# Side-chain replacements in a nanobody against a Lactobacillaceae dTTP/UTP pyrophosphatase

Target, the dTTP/UTP pyrophosphatase (possibly one domain of it): MSLILASSSPRRQELLRRITTNFESIPARVSEHINEPLAPAQHVQTLAARKGNAISAQYPTATVLSADTVVSFREQIFGKPKSLAAARATLNLLQGQTHQVYTAVWLKRPQQEIQQRVVRTDVTFLSLTAHQIERYLSTDEYRDKAGAYGIQGYGGLLIKAITGDCYNVMGLPITVVSELLAGDELFLD

Starting nanobody (VHH), numbered sequentially: EVQLVESGGRLVRTGGSLRLSCAASGLTSRFYILSWFRQAPGKEREVVADISLSFGATWHADFVKGRFTISRDNAKNTVYLQMNSLKPEDTAVYYCARSYLERGRPLYHWGQGTQVTVSS

Predicted complex (target, then binder):
């Protein structure tokens, strides 16, 4: 049976390749709008399921893996920034603080029950000056990243400490995905 | 005290072009972000584009990407919005705004607004 990653994220594709190279990436084209606010864990579960269900319906004989990731601080969800001013506000709020990254993983094999997991990682930022925040924003790295930062690029310079799965912060908790896809084999290739 | 004065809004036909200007005075820091927002009748204000006056970083909303361009002239303390390929749905009052932070929250100082009307 073929494996579909229901994501266009280059980071999720790269991370999944540590478990298997035999998959296709097919992004779900569904609304990510949620009418009423949800707790961060429920929010990512809802969106991962929405994306996974859409792809499973189109490819009923494939195994489908989907995920959704948010940055959360004090129960508020921080998605991709909707402006430069919003990105600056987010970084000013998060600097010197510990925030959470939640990723939901959703897996459906043909004719089997759906499997879901939610993974939380705590990320602590350094205390940052206004100048340092402006410098980071000038890189444009913030534009398509939840919480207005990305750990693999310049955003790694903002981080003091991580507690939990650091790959979760990149968008895919690979130990959980390894358990779901490969069990005690760790990887499929 | 920061003052923001918008100009350049007028009636234009679909497919036309228009440049808005925002003259800013009273700026005492280089860490300002200036923005264009718009508000169509019956809708909430929405951000169109941002520019950082310190590093020149820009941001454009997806619904205007490729059509609108924010720019600045620091010598004149002026920010521009070049609007091309205008559509009737671009009809709105356009506001220049300065963002600042209060206890980590974004707040805005608003200009008076300038009306842009795009006819069929």
């Amino acid at each position: 049976m073929s494996l579909i990653l229901a994501s266009s994220s280059p980071r999720r594709q790269e991370l999944l390749r540590r478990i298997t190279t035999n998959f296709e990436s097919i992004p779900a084209r569904v609304s990510e709008h949620i009418n009423e606010p949800l707790a961060p864990a429920q929010h990512v579960q809802t969106l991962a399921a929405r994306k996974g269900n859409a792809i499973s319906a189109q490819y009923p004989t494939a195994t489908v893996l989907s995920a959704d990731t948010v940055v959360s601080f004090r129960e508020q969800i921080f998605g991709k920034p909707k402006s430069l001013a919003a990105a600056r506000a987010t970084l000013n709020l998060l600097q010197g603080q510990t925030h959470q990254v939640y990723t939901a993983v959703w897996l459906k094999r043909p004719q089997q029950e759906i499997q879901q997991r939610v993974v939380r990682t705590d990320v602590t930022f350094l205390s940052l000056t206004a100048h340092q925040i402006e410098r980071y924003l000038s890189t444009d790295e913030y534009r398509d990243k939840a919480g207005a930062y990305g750990i693999q690029g310049y955003g790694g310079l903002l981080i003091k400490a991580i507690t939990g799965d650091c790959y979760n912060v990149m968008g895919l908790p690979i130990t959980v995905v390894s358990e779901l896809l490969a069990g005690d084999e760790l990887f499929l290739d | 005290e920061v003052q923001l004065v918008e100009s350049g809004g007028r009636l234009v036909r679909t497919g036309g072009s228009l440049r808005l200007s925002c003259a800013a005075s009273g700026l005492t820091s280089r860490f300002y972000i200036l923005s264009w927002f718009r508000q169509a009748p019956g809708k909430e204000r929405e951000v169109v584009a941002d520019i950082s006056l310190s590093f020149g970083a820009t941001w454009h909303a997806d619904f205007v990407k490729g059509r609108f361009t924010i720019s600045r002239d620091n010598a004149k303390n002026t920010v521009y919005l070049q609007m091309n390929s205008l559509k009737p749905e671009d009809t709105a009052v356009y506001y220049c705004a300065r963002s600042y932070l209060e206890r980590g929250r974004p707040l805005y100082h608003w200009g008076q607004g300038t009306q842009v009307t795009v006819s069929s």

The site was mostly helical, with one target stretch running from L84 to L93 and another from A130 to S138. Loop residues, including K82, S83, Y142 and R143, bordered them. All structures and outcomes here were computed, and none came from a binding measurement.

## 1. S52V

In the starting design, the first lead, CDR2 residue S52 hydrogen-bonded to target E134. Compared with that design, S52V was predicted to reduce affinity sharply. No reliable pose emerged, so the cause was uncertain, but a branched, nonpolar side chain may have fitted poorly beside the carboxylate.

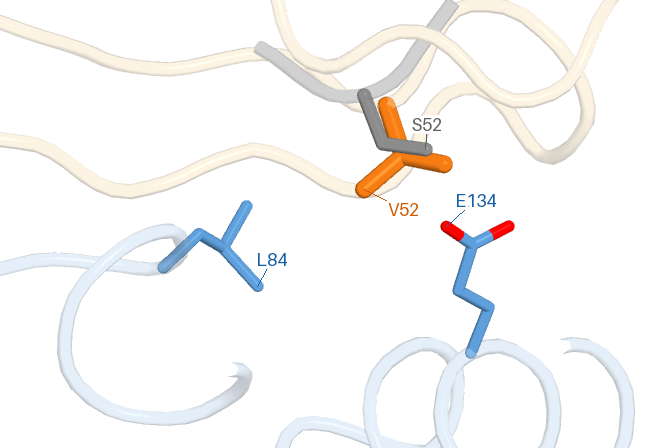
S52V near target L84 and E134, with the old side chain gray, the new one orange and target residues blue. Here and below, any dashes link polar atoms that lie close in one sampled model; only those that persist from model to model count as bonds in the text.

## 2. S52D

This replacement put aspartate in place of the same serine facing target E134. The binder with S52D was a much weaker predicted hit than the current lead. It could not be placed with confidence, and repulsion between neighboring carboxylates was a plausible reason.

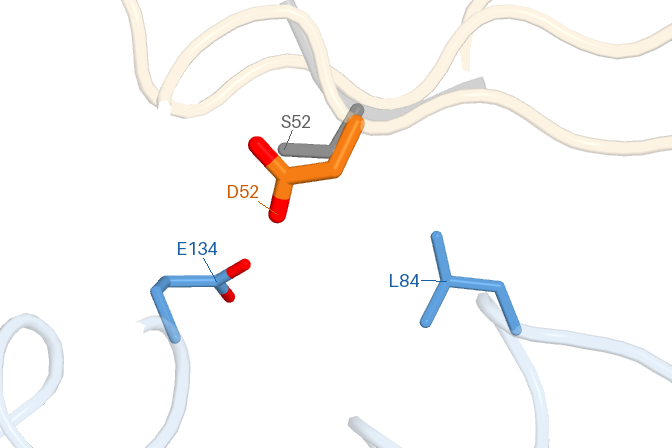
S52D with target L84 and E134.

## 3. S54Y

S54 in CDR2 also hydrogen-bonded to target E134. The predicted effect of S54Y was stronger binding, and this mutant became the current lead. Y54 lay against target H131, while binder F31 gained contact with target A130. Aromatic packing apparently offered more than the serine's hydrogen bond had.

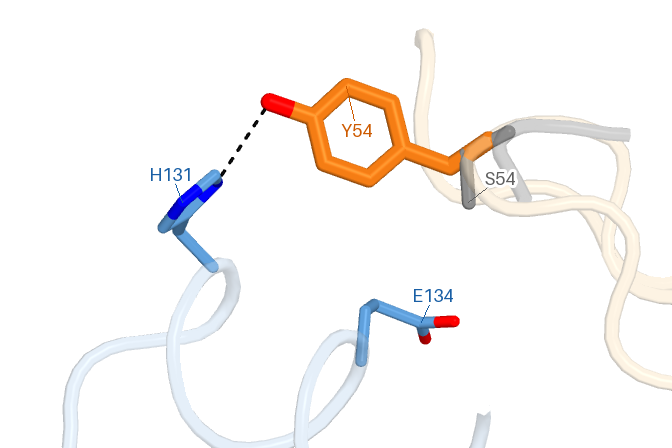
S54Y with target H131 and E134.

## 4. D50I+G104M

D50 in CDR2 touched target S83 and L84 and hydrogen-bonded to the backbone of L84 and A85, while G104 in CDR3 grazed target A89. Relative to the current lead, D50I+G104M was predicted to reduce affinity greatly. There was no dependable pose to inspect. An isoleucine side chain cannot accept backbone hydrogen bonds, which made D50I a suspect, but neither replacement was tested alone.

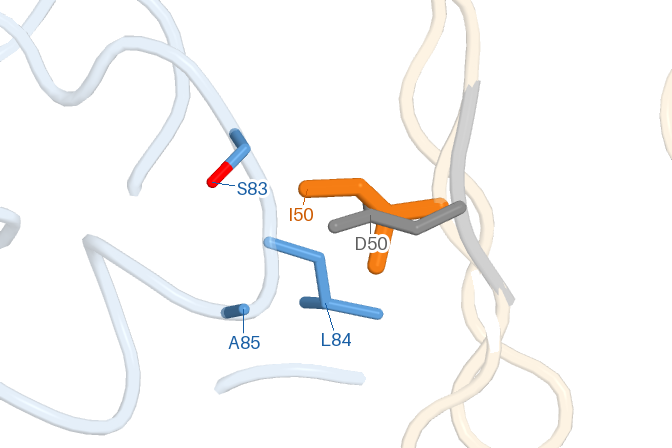
D50I laid onto the earlier design's pose, with target S83, L84 and A85.

## 5. W59Q

W59 in CDR2 rested on target K82, S83 and L84. The binder with W59Q was a weaker predicted hit than the current lead. Q59 still touched S83 and hydrogen-bonded to target Y142 and the backbone of P81 and K82. Elsewhere, binder Y108 reached target A85, and binder S52 lost its bond to target E134. The new polar contacts, which compete with water, probably did not repay the lost nonpolar packing.

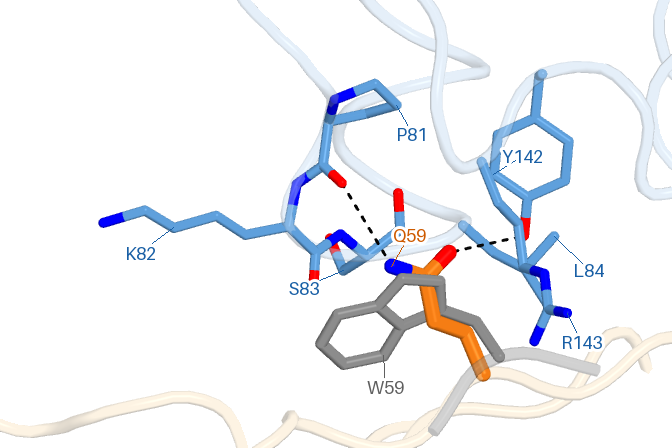
W59Q with target P81 to L84, Y142 and R143.

## 6. S99D

S99 in CDR3 hydrogen-bonded to target R88. The expected effect of S99D was stronger binding, so it joined S54Y in the current lead. D99 formed a salt bridge with R88, and this charge pairing was the likeliest source of the gain. Binder D50 also gained a hydrogen bond to target S83, and binder P106 shifted from target A89 to A85 and A86.

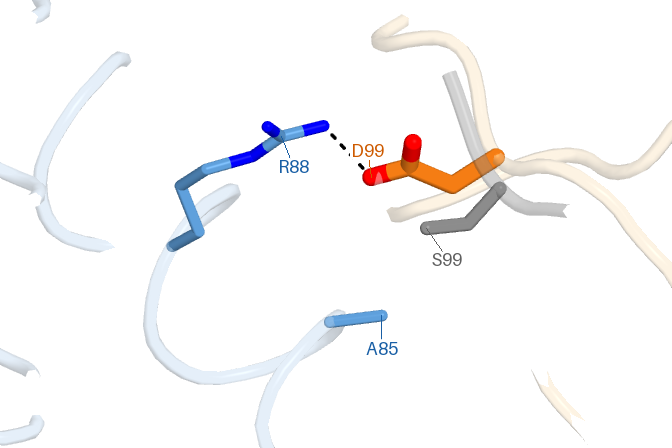
S99D with target A85 and R88.

## 7. P106N

P106 in CDR3 sat against target A85 and A86. P106N was predicted to preserve the affinity of the current lead, which stayed in place. N106 touched A85 and hydrogen-bonded to its backbone, perhaps offsetting the loss of binder D50's bond to target S83 and binder Y108's contact with A85.

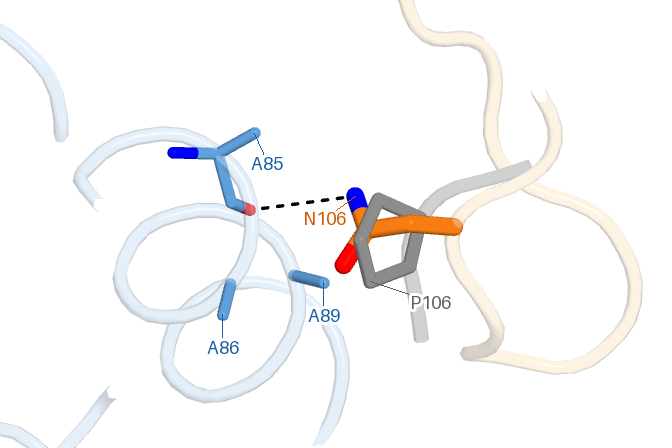
P106N with target A85, A86 and A89.

## 8. D99F+L101Y

In CDR3, D99 paired with target R88, and L101 lay against target A89 and N92. The binder with D99F+L101Y was a far weaker predicted hit than the current lead. No trustworthy pose was found. Removing the acid ruled out the salt bridge, and the rings may have crowded the helix, but their effects could not be separated.

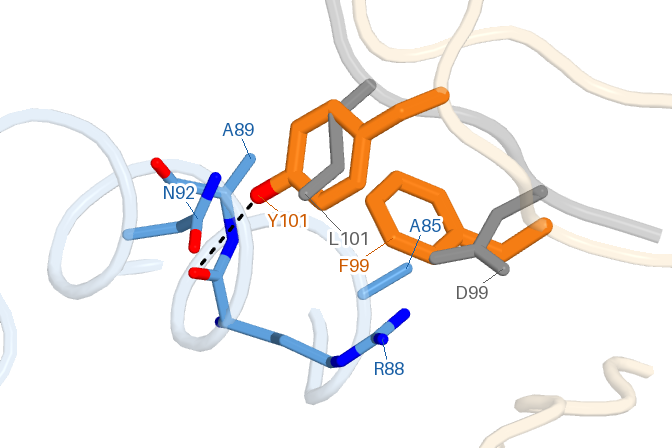
D99F+L101Y with target A85, R88, A89 and N92.

## 9. D50I+Y54H

Binder D50 hydrogen-bonded to target S83 and the backbone of L84 and A85. Binder Y54 touched target H131 and E134, with a hydrogen bond to the histidine. The computed effect of D50I+Y54H was much weaker binding, and the pose was again uncertain. Both mutants containing D50I had now fared badly, which pointed toward the aspartate's backbone bonds without clearing Y54H.

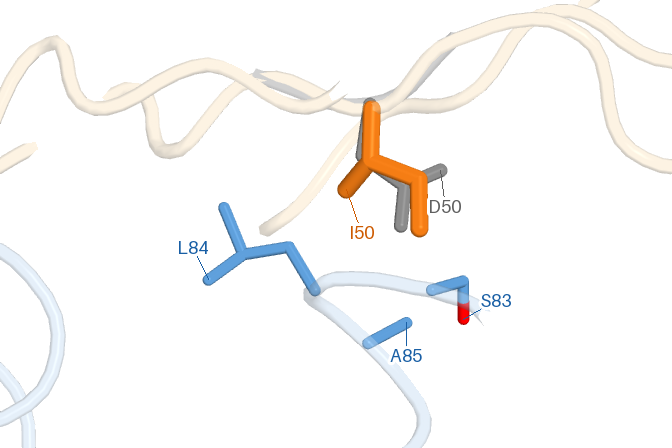
D50I superimposed on the earlier design's pose, beside target S83, L84 and A85.

## 10. G104S

Binder G104 made only glancing contact with target F78, A89, T90 and L93. Compared with the current lead, G104S was predicted to reduce affinity. S104 hydrogen-bonded to target N92 and touched L93, but binder Y54 lost its bond to target H131 and its contact with E134. Binder P106 also traded target A85 for A89. The serine's local gain may have come with a less favorable seating overall.

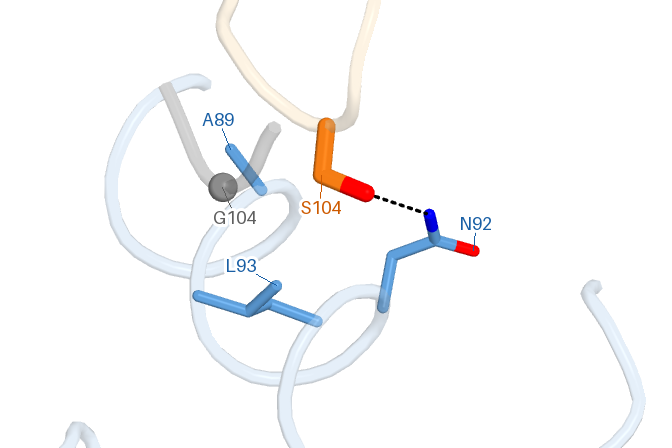
G104S with target A89, N92 and L93.

## 11. F31Y+L53S

F31 in CDR1 touched target A130 and E134, and its backbone hydrogen-bonded to target R88. L53 in CDR2 had no lasting target contact. The binder with F31Y+L53S was a stronger predicted hit and became the current lead, retaining S54Y+S99D.

Y31 lay against target A130, H131 and E134 and hydrogen-bonded to H131, while S53 found no steady partner. Binder L101 gained contact with target R88, as did binder P106 with target A89. Binder D50, S52 and Y54 lost their hydrogen bonds to target S83, E134 and H131, respectively. This comparison alone could not assign the gain to either replacement.

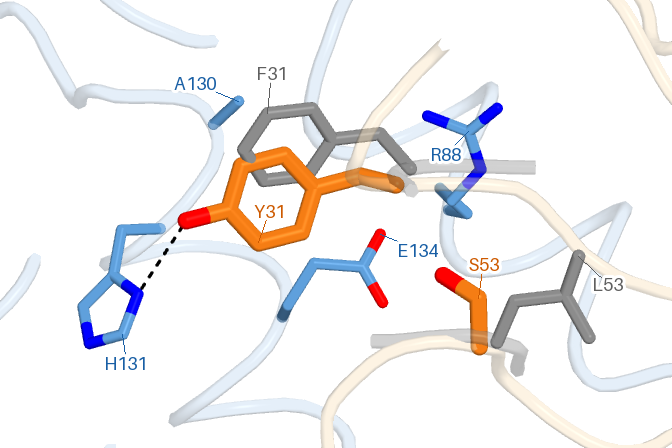
F31Y+L53S with target R88, A130, H131 and E134.

## 12. S29D

S29 in CDR1 had no consistent contact with the target. With S29D, predicted binding got neither stronger nor weaker, and the current lead stood. D29 was likewise unengaged, probably leaving its charge in solvent.

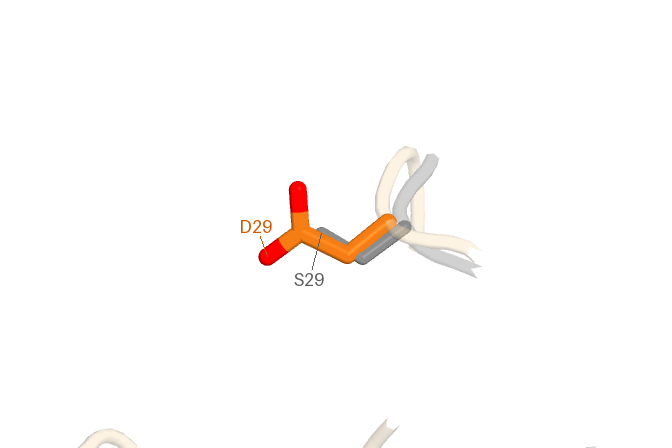
S29D, with no target residue near enough to draw.

## 13. E102V

E102 belonged to CDR3 but had no regular partner on the target. E102V was predicted to preserve affinity and was not carried forward. Valine found no partner either, suggesting that the interface did not depend on this charge.

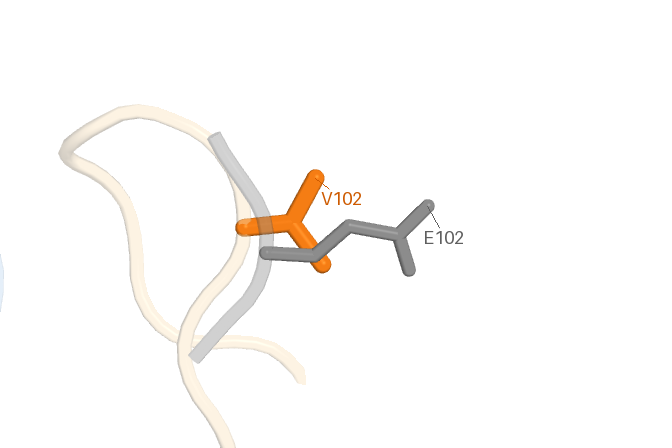
E102V, with no target residue within drawing range.

## 14. Y31F

This reversion removed the hydroxyl of binder Y31, which had hydrogen-bonded to target H131, while keeping binder S53. The binder with Y31F was predicted to be a comparable hit to the current lead, so Y31 stayed. F31 still covered target A130, H131 and E134, so the hydroxyl seemed dispensable. That hinted at a role for L53S in the earlier gain, although no direct contact explained it.

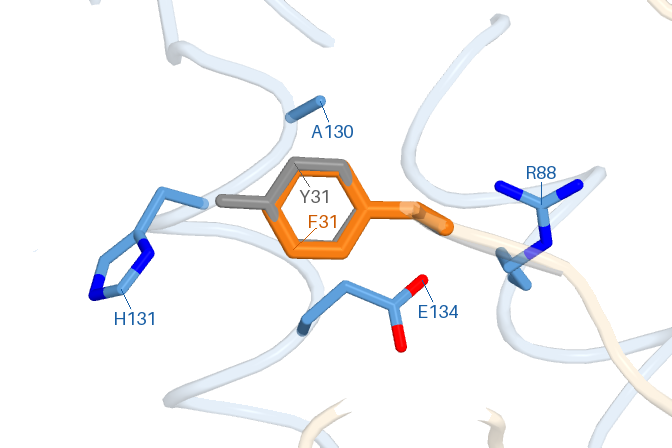
Y31F with target R88, A130, H131 and E134.

## 15. Y54R+T58L

In CDR2, Y54 rested on target H131, and the backbone of T58 hydrogen-bonded to target R143. The expected effect of Y54R+T58L was essentially unchanged binding, and neither replacement was kept. L58 retained the R143 bond, as a backbone contact allows. Binder S52 and the backbones of R54 and F55 gained hydrogen bonds to target E134, while F55 left target S138. These changes may have balanced out.

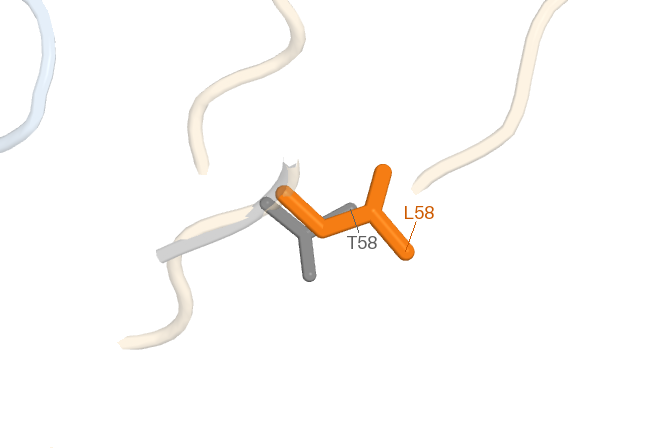
T58L, with no target residue close enough to be drawn.

## 16. W59M

Binder W59 lay across target K82, S83 and L84. W59M was predicted to preserve affinity, and the current lead kept its tryptophan. M59 touched target K82, S83, Y142 and R143. Binder V47 and D50 gained packing against target K82 and S83, respectively, and binder A57 moved from target S138 to L84. Taken with W59Q, this suggested that nonpolar bulk mattered more than aromaticity.

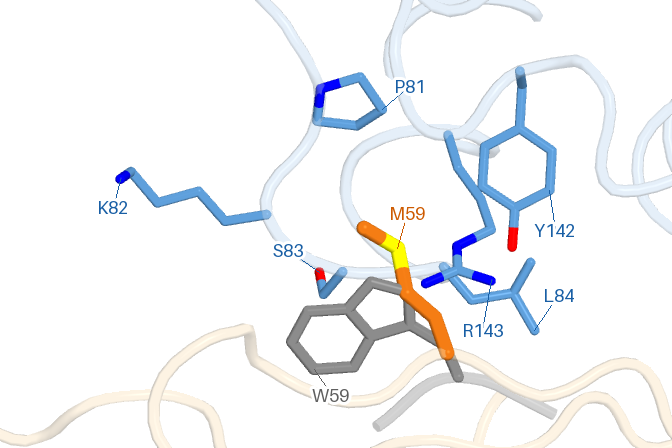
W59M with target P81 to L84, Y142 and R143.

## 17. G104Q

Binder G104 only brushed target A89, T90 and L93. The binder with G104Q was a comparable predicted hit and did not displace the current lead. Q104 reached L93 without the contact losses seen with serine in an earlier lead, so size alone was unlikely to explain the G104S result.

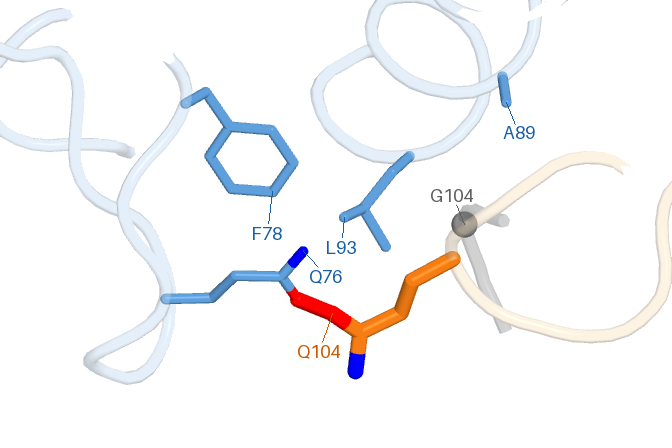
G104Q with target Q76, F78, A89 and L93.

## 18. I33Y+A57Y

I33 in CDR1 nestled against target L84, A85 and R88, and A57 in CDR2 touched target S138. The predicted effect of I33Y+A57Y was much weaker binding. Y33 kept the old partners, Y57 touched target L84, L137 and S138, and both hydrogen-bonded to target E134. Binder W59 and D99 gained contacts too, but binder D50 lost its bond to the target A85 backbone, and binder L101 left target R88. The added bulk may have displaced more valuable interactions, though neither tyrosine could be blamed individually.

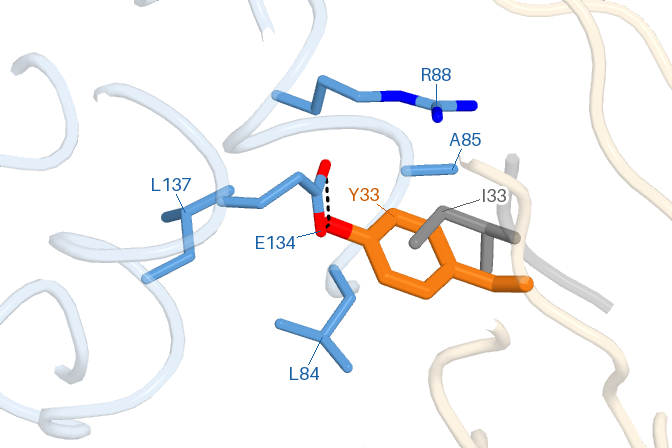
I33Y with target L84, A85, R88, E134 and L137.

## The best design and what the predictions favored

The best design carried F31Y+L53S+S54Y+S99D. It had a confidently modelled interface and was predicted to bind far better than the start.

Final sequence: EVQLVESGGRLVRTGGSLRLSCAASGLTSRYYILSWFRQAPGKEREVVADISSYFGATWHADFVKGRFTISRDNAKNTVYLQMNSLKPEDTAVYYCARDYLERGRPLYHWGQGTQVTVSS

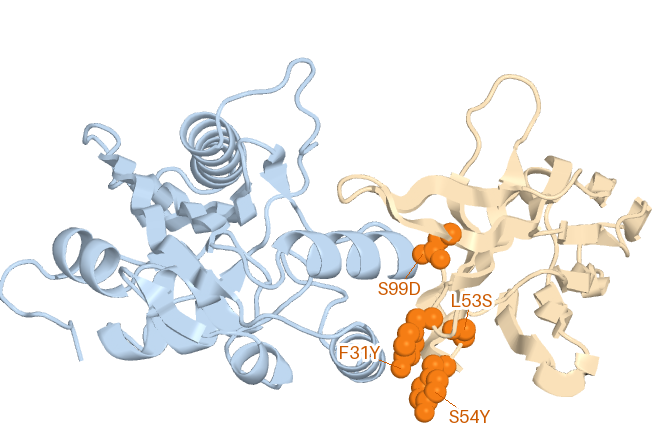
The whole final complex, with the target pale blue, the binder pale orange and side chains that differ from the start as orange spheres.

Along the target's L84 to L93 stretch, the predictions favored acids at binder positions 50 and 99, with D50 meeting the backbone of target L84 and A85, and D99 pairing with target R88. Binder I33, L101, P106 and Y108 supplied the surrounding packing, although asparagine also served at 106. Against the target's K82 and S83 loop, binder position 59 did best with a large nonpolar side chain, either tryptophan or methionine.

Along the target's A130 to S138 stretch, the favored binder had tyrosine or phenylalanine at 31, tyrosine rather than serine at 54, and F55 packed alongside. It kept serine at 52 and carried another at 53, whose role remained unexplained.

The predictions argued against valine or aspartate at binder position 52, glutamine at 59 and serine at 104. They also disfavored D99F+L101Y, I33Y+A57Y and both pairs containing D50I. Extra hydrogen bonds were a poor guide by themselves, since several mutants gained them while losing existing contacts and predicted affinity.